Researcher: A phenylalanine on a helix, flanked by charged side chains, stands out at this site on the protein component of bacterial ribonuclease P. The binder is an 80-residue minibinder.

Target sequence: MLPRSHRLNKKQDIEKVFRFGRSVYVGNLGLRLAPNKLPVSRFTVVVSLKVSKKAVERNRLKRRLREILRQEIMPAVKNGIDGLILTQKPLLELSFDELKQQTITLFKKARLI

Starting design: GDLFRFFRLFERRLGKNNPAARRFFSFLRQFFRENGIDDDISADQLEALADAAEKFAERQGEPFDREIFEFFQLFFYLLE

Predicted starting complex, target first:
């Protein structure tokens, strides 16, 4: 679970990342990012009905990605970034370790770790 | 509500230089009109819209443009 100060949750802030951000992808996992003016980076994990109509599956993917962010990303990530973690249906079939490695690779590709 | 505000925002952002995106947004606008969808879209209507959008994208051979996929995720996420 991400600390509250590191959660990107206001719709207008999410709109700004869509409007002004840029996206990086590794397979079926994406990161859309834009600068913020805060001393911390904030993230939200986007899992919509397009990924799965089953709430259980969406919530499981959200929990796994948030835990990976907490364990592997937040200790090393550059600050001052708002980011949207973008997901696709095939991610539902990955093991935790596979998802973790793709997430790490994604953030390295984005040059945030 | 925020349905049409988000729709126009995404349409303006994605539709300028992408004919496939313009066709997709034209489809969605037609769907809104035909189904009487307004800014206070219900959960059932949102699911029907998501289903229709998916079927349309499959028929078009999903464009290789990841920005349309980002639209799907963000638009439905913001409206849920």
């Amino acid at each position: 679970m991400l600390p509250r100060s590191h959660r990107l949750n206001k719709k207008q802030d999410i709109e700004k990342v869509f409007r002004f951000g840029r996206s990086v992808y590794v397979g079926n996992l994406g990161l859309r990012l834009a600068p913020n003016k805060l001393p911390v980076s904030r993230f939200t994990v986007v899992v919509s009905l397009k990924v799965s109509k089953k709430a259980v599956e969406r919530n499981r993917l959200k929990r796994r990605l948030r835990e990976i962010l907490r364990q592997e990303i937040m200790p090393a990530v550059k600050n001052g970034i708002d980011g949207l973690i973008l997901t696709q249906k095939p991610l539902l079939e990955l093991s935790f370790d596979e998802l973790k490695q793709q997430t790490i690779t994604l953030f390295k590709k984005a040059r945030l770790i | 509500g925020d349905l049409f505000r988000f729709f126009r925002l995404f349409e303006r952002r994605l539709g300028k230089n992408n004919p496939a995106a313009r066709r997709f947004f034209s489809f969605l606008r037609q769907f809104f009109r035909e189904n009487g969808i307004d800014d206070d879209i219900s959960a059932d209507q949102l699911e029907a819209l998501a289903d229709a959008a998916e079927k349309f994208a499959e028929r078009q051979g999903e464009p290789f443009d990841r920005e349309i996929f980002e639209f799907f995720q963000l638009f439905f996420y913001l409206l849920e």

How do they meet?

Modeller: The binder's first helix lies against the target helix carrying that phenylalanine, F18. Its fourth helix reaches across the target's strands to the loop around K50. Every structure and outcome here is computed, with no experiment behind it.

Researcher: Which way does predicted affinity move with the binder swaps R66->W and E80->V?

Modeller: Downward. R66, on the fourth helix, rests against the target's Y25, while the terminal E80 touches S48 and hydrogen-bonds to the backbone of L49. Valine has no polar side chain to offer that loop, but this design has no reliable placement, and either swap could be responsible.

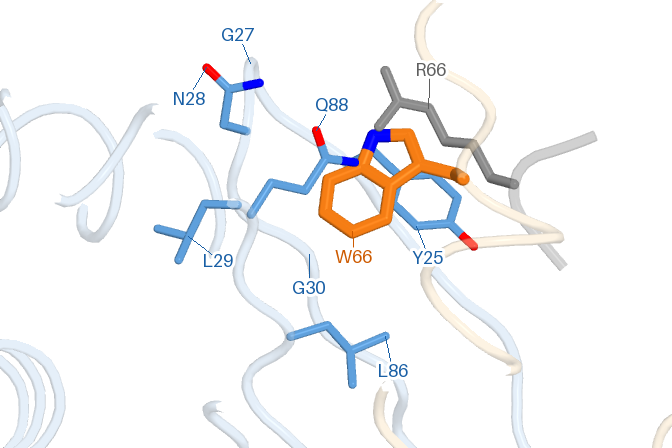
R66->W is shown near the target's Y25, L86 and Q88, with the old side chain gray, the new one orange and target residues blue. These views use one predicted model apiece and draw its polar contacts as dashes; some don't hold up in repeat predictions, and the text doesn't count them.

Researcher: Is G1->S predicted to strengthen or weaken binding?

Modeller: Neither; it stays about the same. The binder's first residue makes no lasting contact with the target as glycine or serine. The starting sequence remains the working design, the best so far.

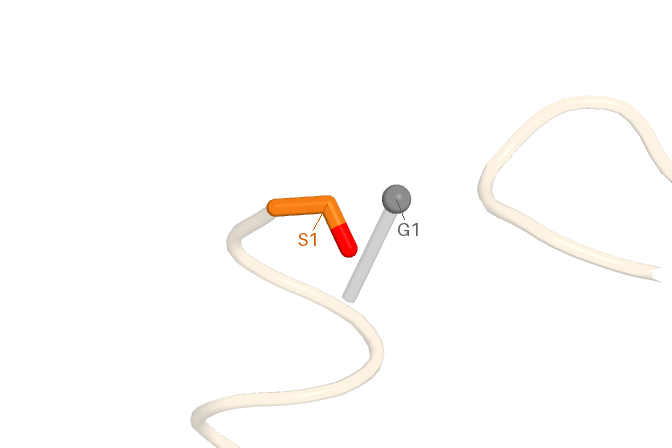
G1->S is shown with no target residue close enough to draw.

Researcher: Is R5->W with F6->H an improvement on the working design?

Modeller: No, it's a predicted step backward. On the first helix, R5 forms a salt bridge with the target's E15, and F6 lies against K11 and E15. The pair removes a positive charge and makes a greasy ring more polar. Either might matter, but the new pose is too uncertain to tell.

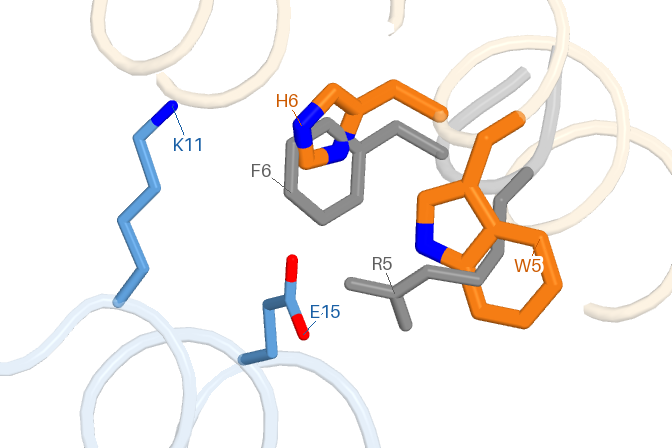
R5->W and F6->H are shown beside the target's K11 and E15.

Researcher: With R66->Y and Q73->Y, is the design a tighter or looser binder?

Modeller: Looser, by prediction. Besides changing the residue against the target's Y25, this replaces a fourth-helix glutamine that touches T87 and hydrogen-bonds to its backbone. A rigid ring may fit poorly there, though no dependable pose emerges and the effects can't be separated.

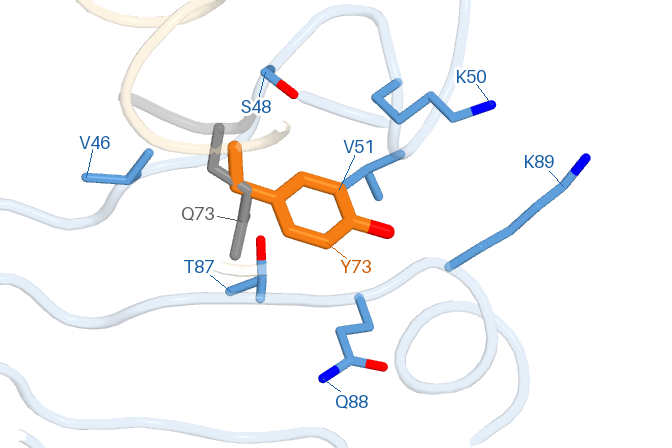
Q73->Y is shown among the target's V46, S48, T87 and Q88.

Researcher: Tell me if Q73->W alone compromises binding.

Modeller: Yes, predicted binding is badly compromised. Here the position is isolated. A slim amide bonded to the backbone of the target's T87 becomes the bulkiest side chain, and the binder no longer docks convincingly. I infer that the spot has little room for rings, which also fits the tyrosine result.

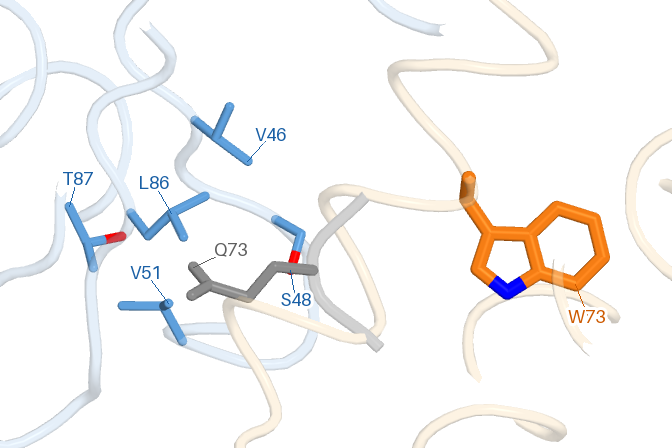
Q73->W is laid onto the earlier design's pose, near the target's V46, S48 and T87.

Researcher: Where does R13->W take the predicted affinity?

Modeller: Nowhere; it stays about level. R13, on the first helix, lies against the target's F18 but puts a positive charge near R32. Tryptophan removes that charge and touches F18 and R19, while the binder's L9 loses R19. Gains and losses may cancel, and the swap isn't kept.

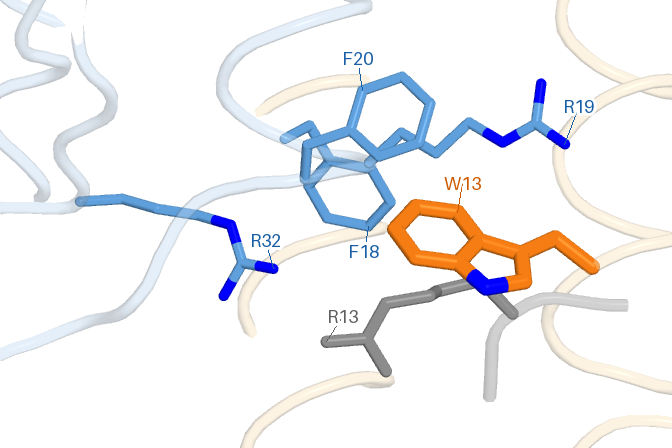
R13->W is shown with the target's F18, R19 and R32.

Researcher: Should L9->I strengthen binding or weaken it?

Modeller: Neither, according to the prediction. L9, a turn before position 13, touches the target's E15 and R19. Isoleucine keeps only R19, and the binder's F6 also slips off E15. Those contacts seem to matter little, and the working design stands.

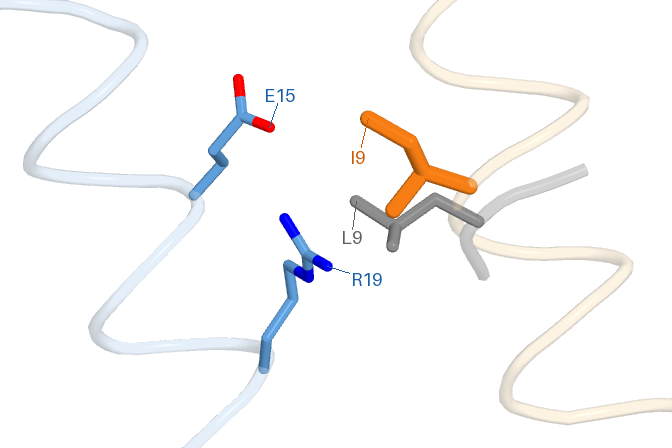
L9->I is shown beside the target's E15 and R19.

Researcher: Does F72->D improve on the working design?

Modeller: No, it's a large predicted step backward. F72, on the fourth helix, leans on the target's K50. Aspartate might seem a natural partner for lysine, yet no trustworthy pose results. It is short, costly to bury and poor at supporting helices, but the contacts don't establish the cause.

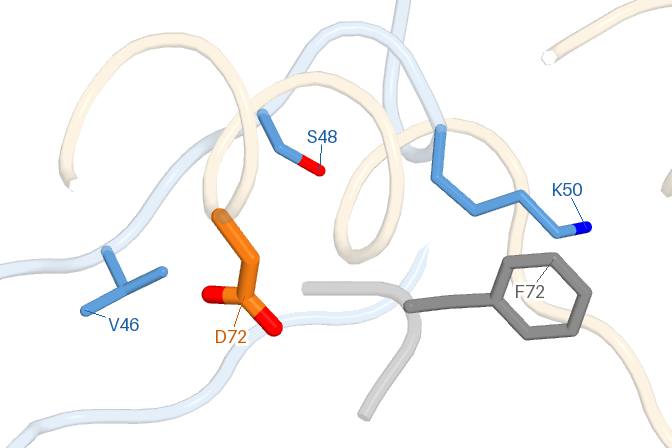
F72->D is laid onto the earlier design's pose, near the target's V46, S48 and K50.

Researcher: Tighter or looser with F10->Y and E80->A?

Modeller: The prediction is looser. F10, on the first helix, meets the target's F18, and tyrosine adds a hydroxyl to that nonpolar contact. Alanine removes the polar side chain beside S48 and L49. With the placement uncertain and both changed at once, neither takes the blame alone.

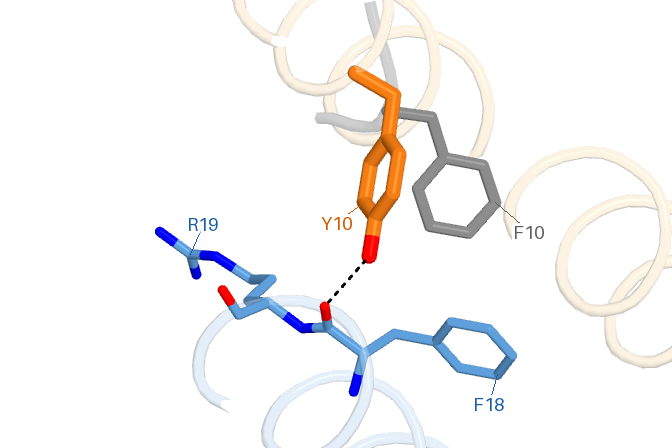
F10->Y is shown with the target's F18 and R19.

Researcher: Tell me whether F6->H with L9->Q compromises binding.

Modeller: Yes, it is predicted to. The binder's F6 and L9 cover the target's K11, E15 and R19, charged residues whose stems are nonetheless hydrocarbon. Making both more polar may spoil that cover, though there is no credible new pose to check. F6->H appears in both of these weaker first-helix pairs, but never alone.

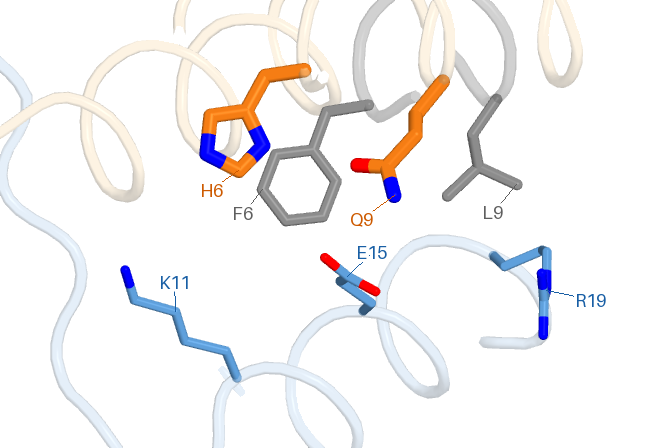
F6->H and L9->Q are shown against the target's K11, E15 and R19.

Researcher: In which direction do F69->Q and F72->A move the expected affinity?

Modeller: Upward, and this becomes the working design. On the fourth helix, F69 merely rests on the target's Q88, whereas glutamine hydrogen-bonds to it. Alanine at 72 only grazes K50. Polar pairing may suit this edge better than rings, though the credit is shared. Losing the ring at 72 is evidently tolerable here, so the earlier setback probably concerns aspartate itself.

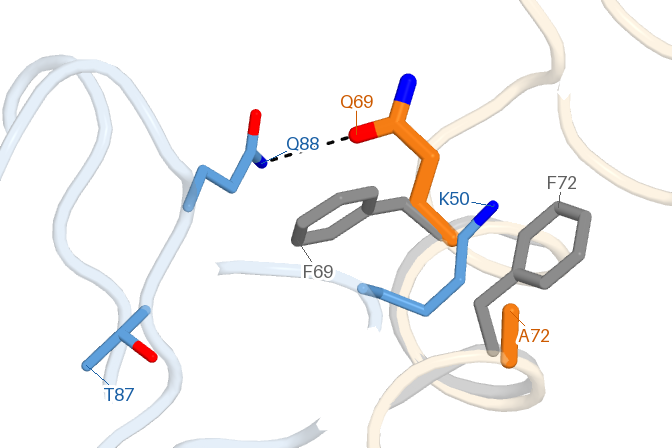
F69->Q and F72->A are shown near the target's K50, T87 and Q88.

Researcher: Is E54->D expected to strengthen or weaken binding?

Modeller: To strengthen it, so it is carried forward. E54, on the third helix, hardly reaches the target's K50, but aspartate forms a salt bridge with it. The charge is unchanged, so the shorter side chain presumably positions it better. Meanwhile the binder's Y77 trades its hydrogen bond to T44 for a packing contact.

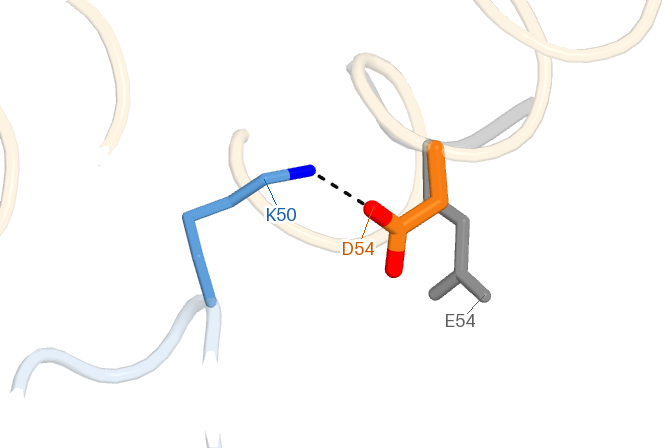
E54->D is shown with the target's K50.

Researcher: Are R13->E and L46->F together an improvement?

Modeller: No, they are predicted to be far worse. R13, which by now also bonds to the backbone of the target's R19, gives way to a glutamate that salt-bridges R19. On the third helix, position 46 touches L49 with either side chain. Elsewhere the binder's Q73 gains contact with T87 but loses a hydrogen bond to S48, L74 leaves I14, and E80 leaves S48. Those losses may outweigh the attractive charge pair, whichever swap causes them.

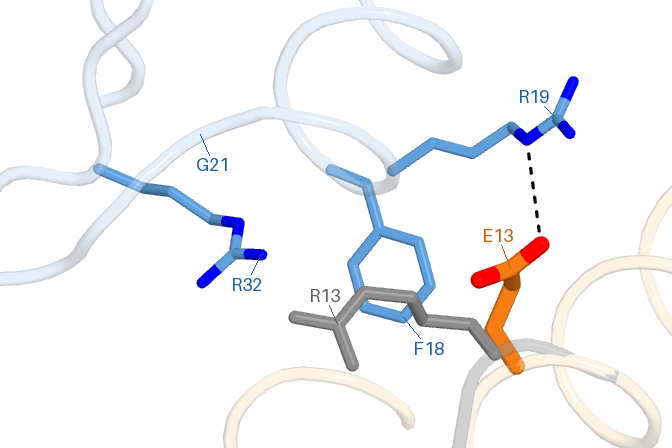
R13->E is shown near the target's F18, R19 and R32.

Researcher: Against the working design, do D54->Q and Q73->E give a tighter or looser binder?

Modeller: A looser one, as modelled. Neutral glutamine at 54 gives up the salt bridge to the target's K50. Glutamate at 73 still bonds to S48 and touches V46, but loses the bond to T87's backbone, plausibly because it lacks glutamine's donor group. Either loss could account for the drop.

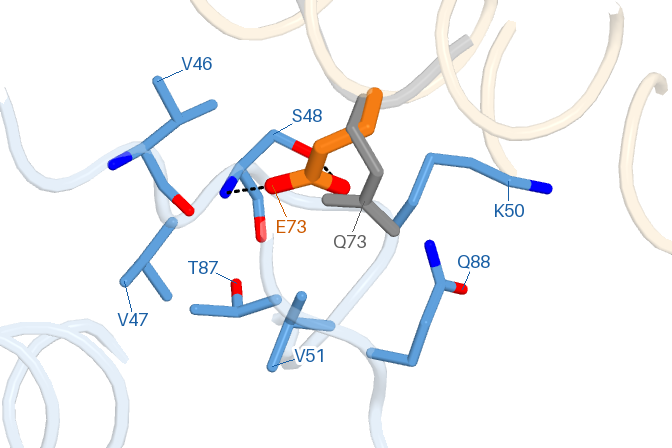
Q73->E is shown among the target's V46, S48 and T87.

Researcher: Does A50->M compromise binding?

Modeller: Yes, predicted binding suffers. The binder's A50, on the third helix, just brushes the target's K50. Methionine spreads over L49, K50 and K53, but the binder's Q73 loses a hydrogen bond to S48. The added bulk may nudge the loop out of register, so more contact need not mean a better fit.

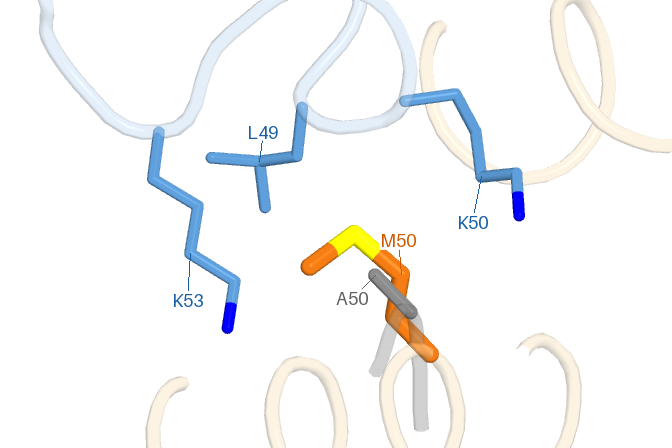
A50->M is shown against the target's L49, K50 and K53.

Researcher: Which way does the computed affinity go with R13->I and E80->Q?

Modeller: Upward, and both join the working design. Isoleucine stays against the target's F18 and R19, shedding the charge near R32 along with the backbone bond to R19, and the binder's L9 loses R19. Glutamine at 80 keeps the backbone bond to L49 and adds one to V47, since an amide can donate as well as accept. Neither swap is isolated, and the tryptophan result suggests that removing the charge at 13 is no guarantee of a gain.

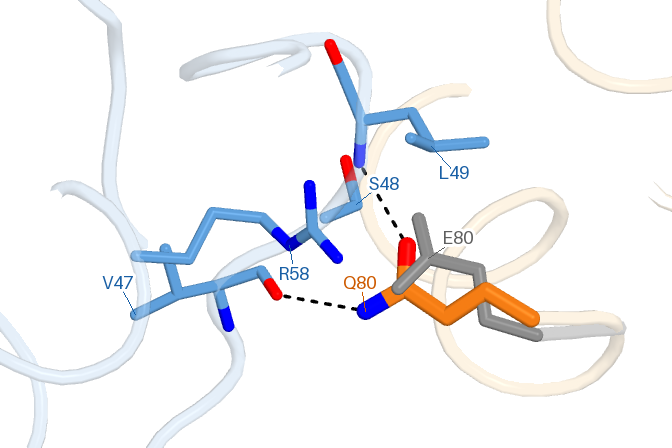
E80->Q is shown beside the target's V47, S48, L49 and R58.

Researcher: Are L14->M and L74->A predicted to strengthen or weaken binding?

Modeller: To weaken it greatly. L74, on the fourth helix, fills a hydrophobic patch made of the target's I14, F18, V46 and L84, and alanine reaches only F18. On the first helix, L14 touches F18 and methionine doesn't hold that contact. The binder's I13 also leaves F18, and Q73 and Q80 loosen from the loop, although Y77 regains its bond to T44. Hollowing out the nonpolar core is the likely cause, and both swaps may contribute.

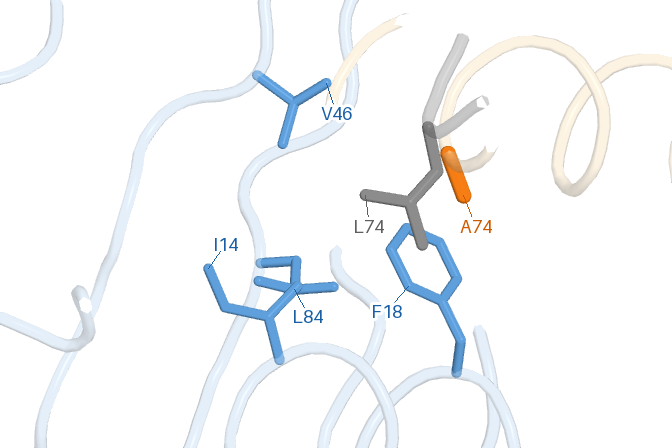
L74->A is shown facing the target's I14, F18, V46 and L84.

Researcher: Is A72->Q an improvement on the working design?

Modeller: Yes, a predicted improvement, and it is kept. Alanine only skims the target's S48 and K50, while glutamine lies along K50 and hydrogen-bonds to it. The backbone of the binder's A50 gains a bond to K50 too. Longer than aspartate, neutral and comfortable in a helix, glutamine seems to supply the reach and polarity this spot suits.

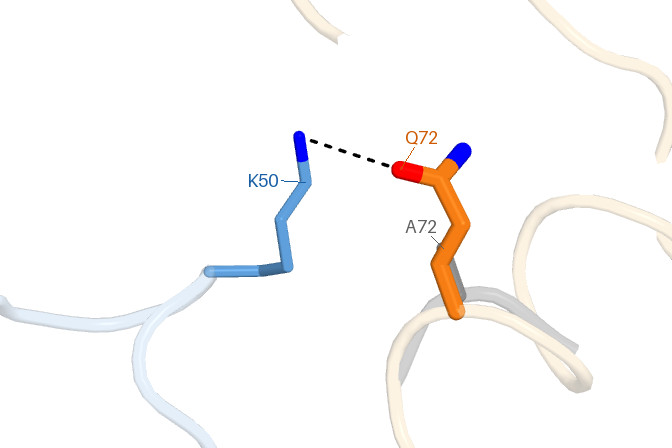
A72->Q is shown with the target's K50.

Researcher: Which design is best overall?

Modeller: That one, which carries R13->I, E54->D, F69->Q, F72->Q and E80->Q relative to the start. It is predicted to bind far better, with a confidently modelled interface, although Q69's bond to the target's Q88 no longer appears.

Final design: GDLFRFFRLFERILGKNNPAARRFFSFLRQFFRENGIDDDISADQLEALADAADKFAERQGEPFDREIQEFQQLFFYLLQ

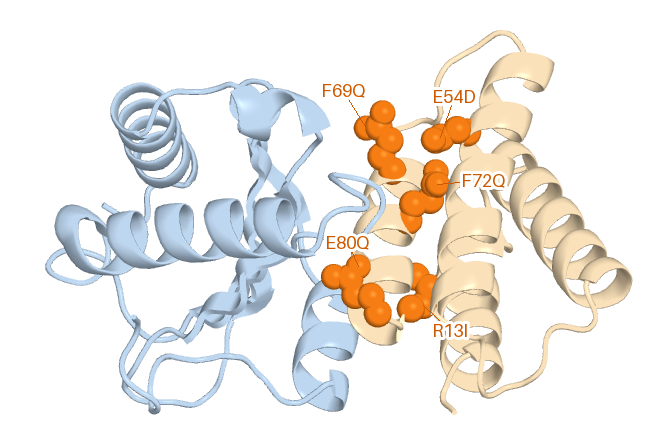
The whole final complex is shown with the target pale blue, the binder pale orange and side chains that differ from the start as orange spheres.

Researcher: So what does this target want from a binder?

Modeller: The predictions favor a hydrophobic center, with the binder's L74 on the target's I14, F18, V46 and L84, and F10, I13 and L14 around F18. The binder's Y77 and L78 extend that cover. Around it, the model retains salt bridges from the binder's R5 to E15, D51 to K53 and E70 to R32, though none is tested alone.

Along the target's V47 to K50 loop, the predictions favor well-placed polar groups: a short acid at binder position 54 and glutamine at 72 for K50, glutamine at 73 for S48 and the T87 backbone, and probably glutamine at 80 for the loop's backbone. They disfavor tryptophan at 73, aspartate at 72 and methionine at 50. Less certainly, since the evidence comes from paired swaps, they argue against shrinking L74 or making F6 and L9 polar.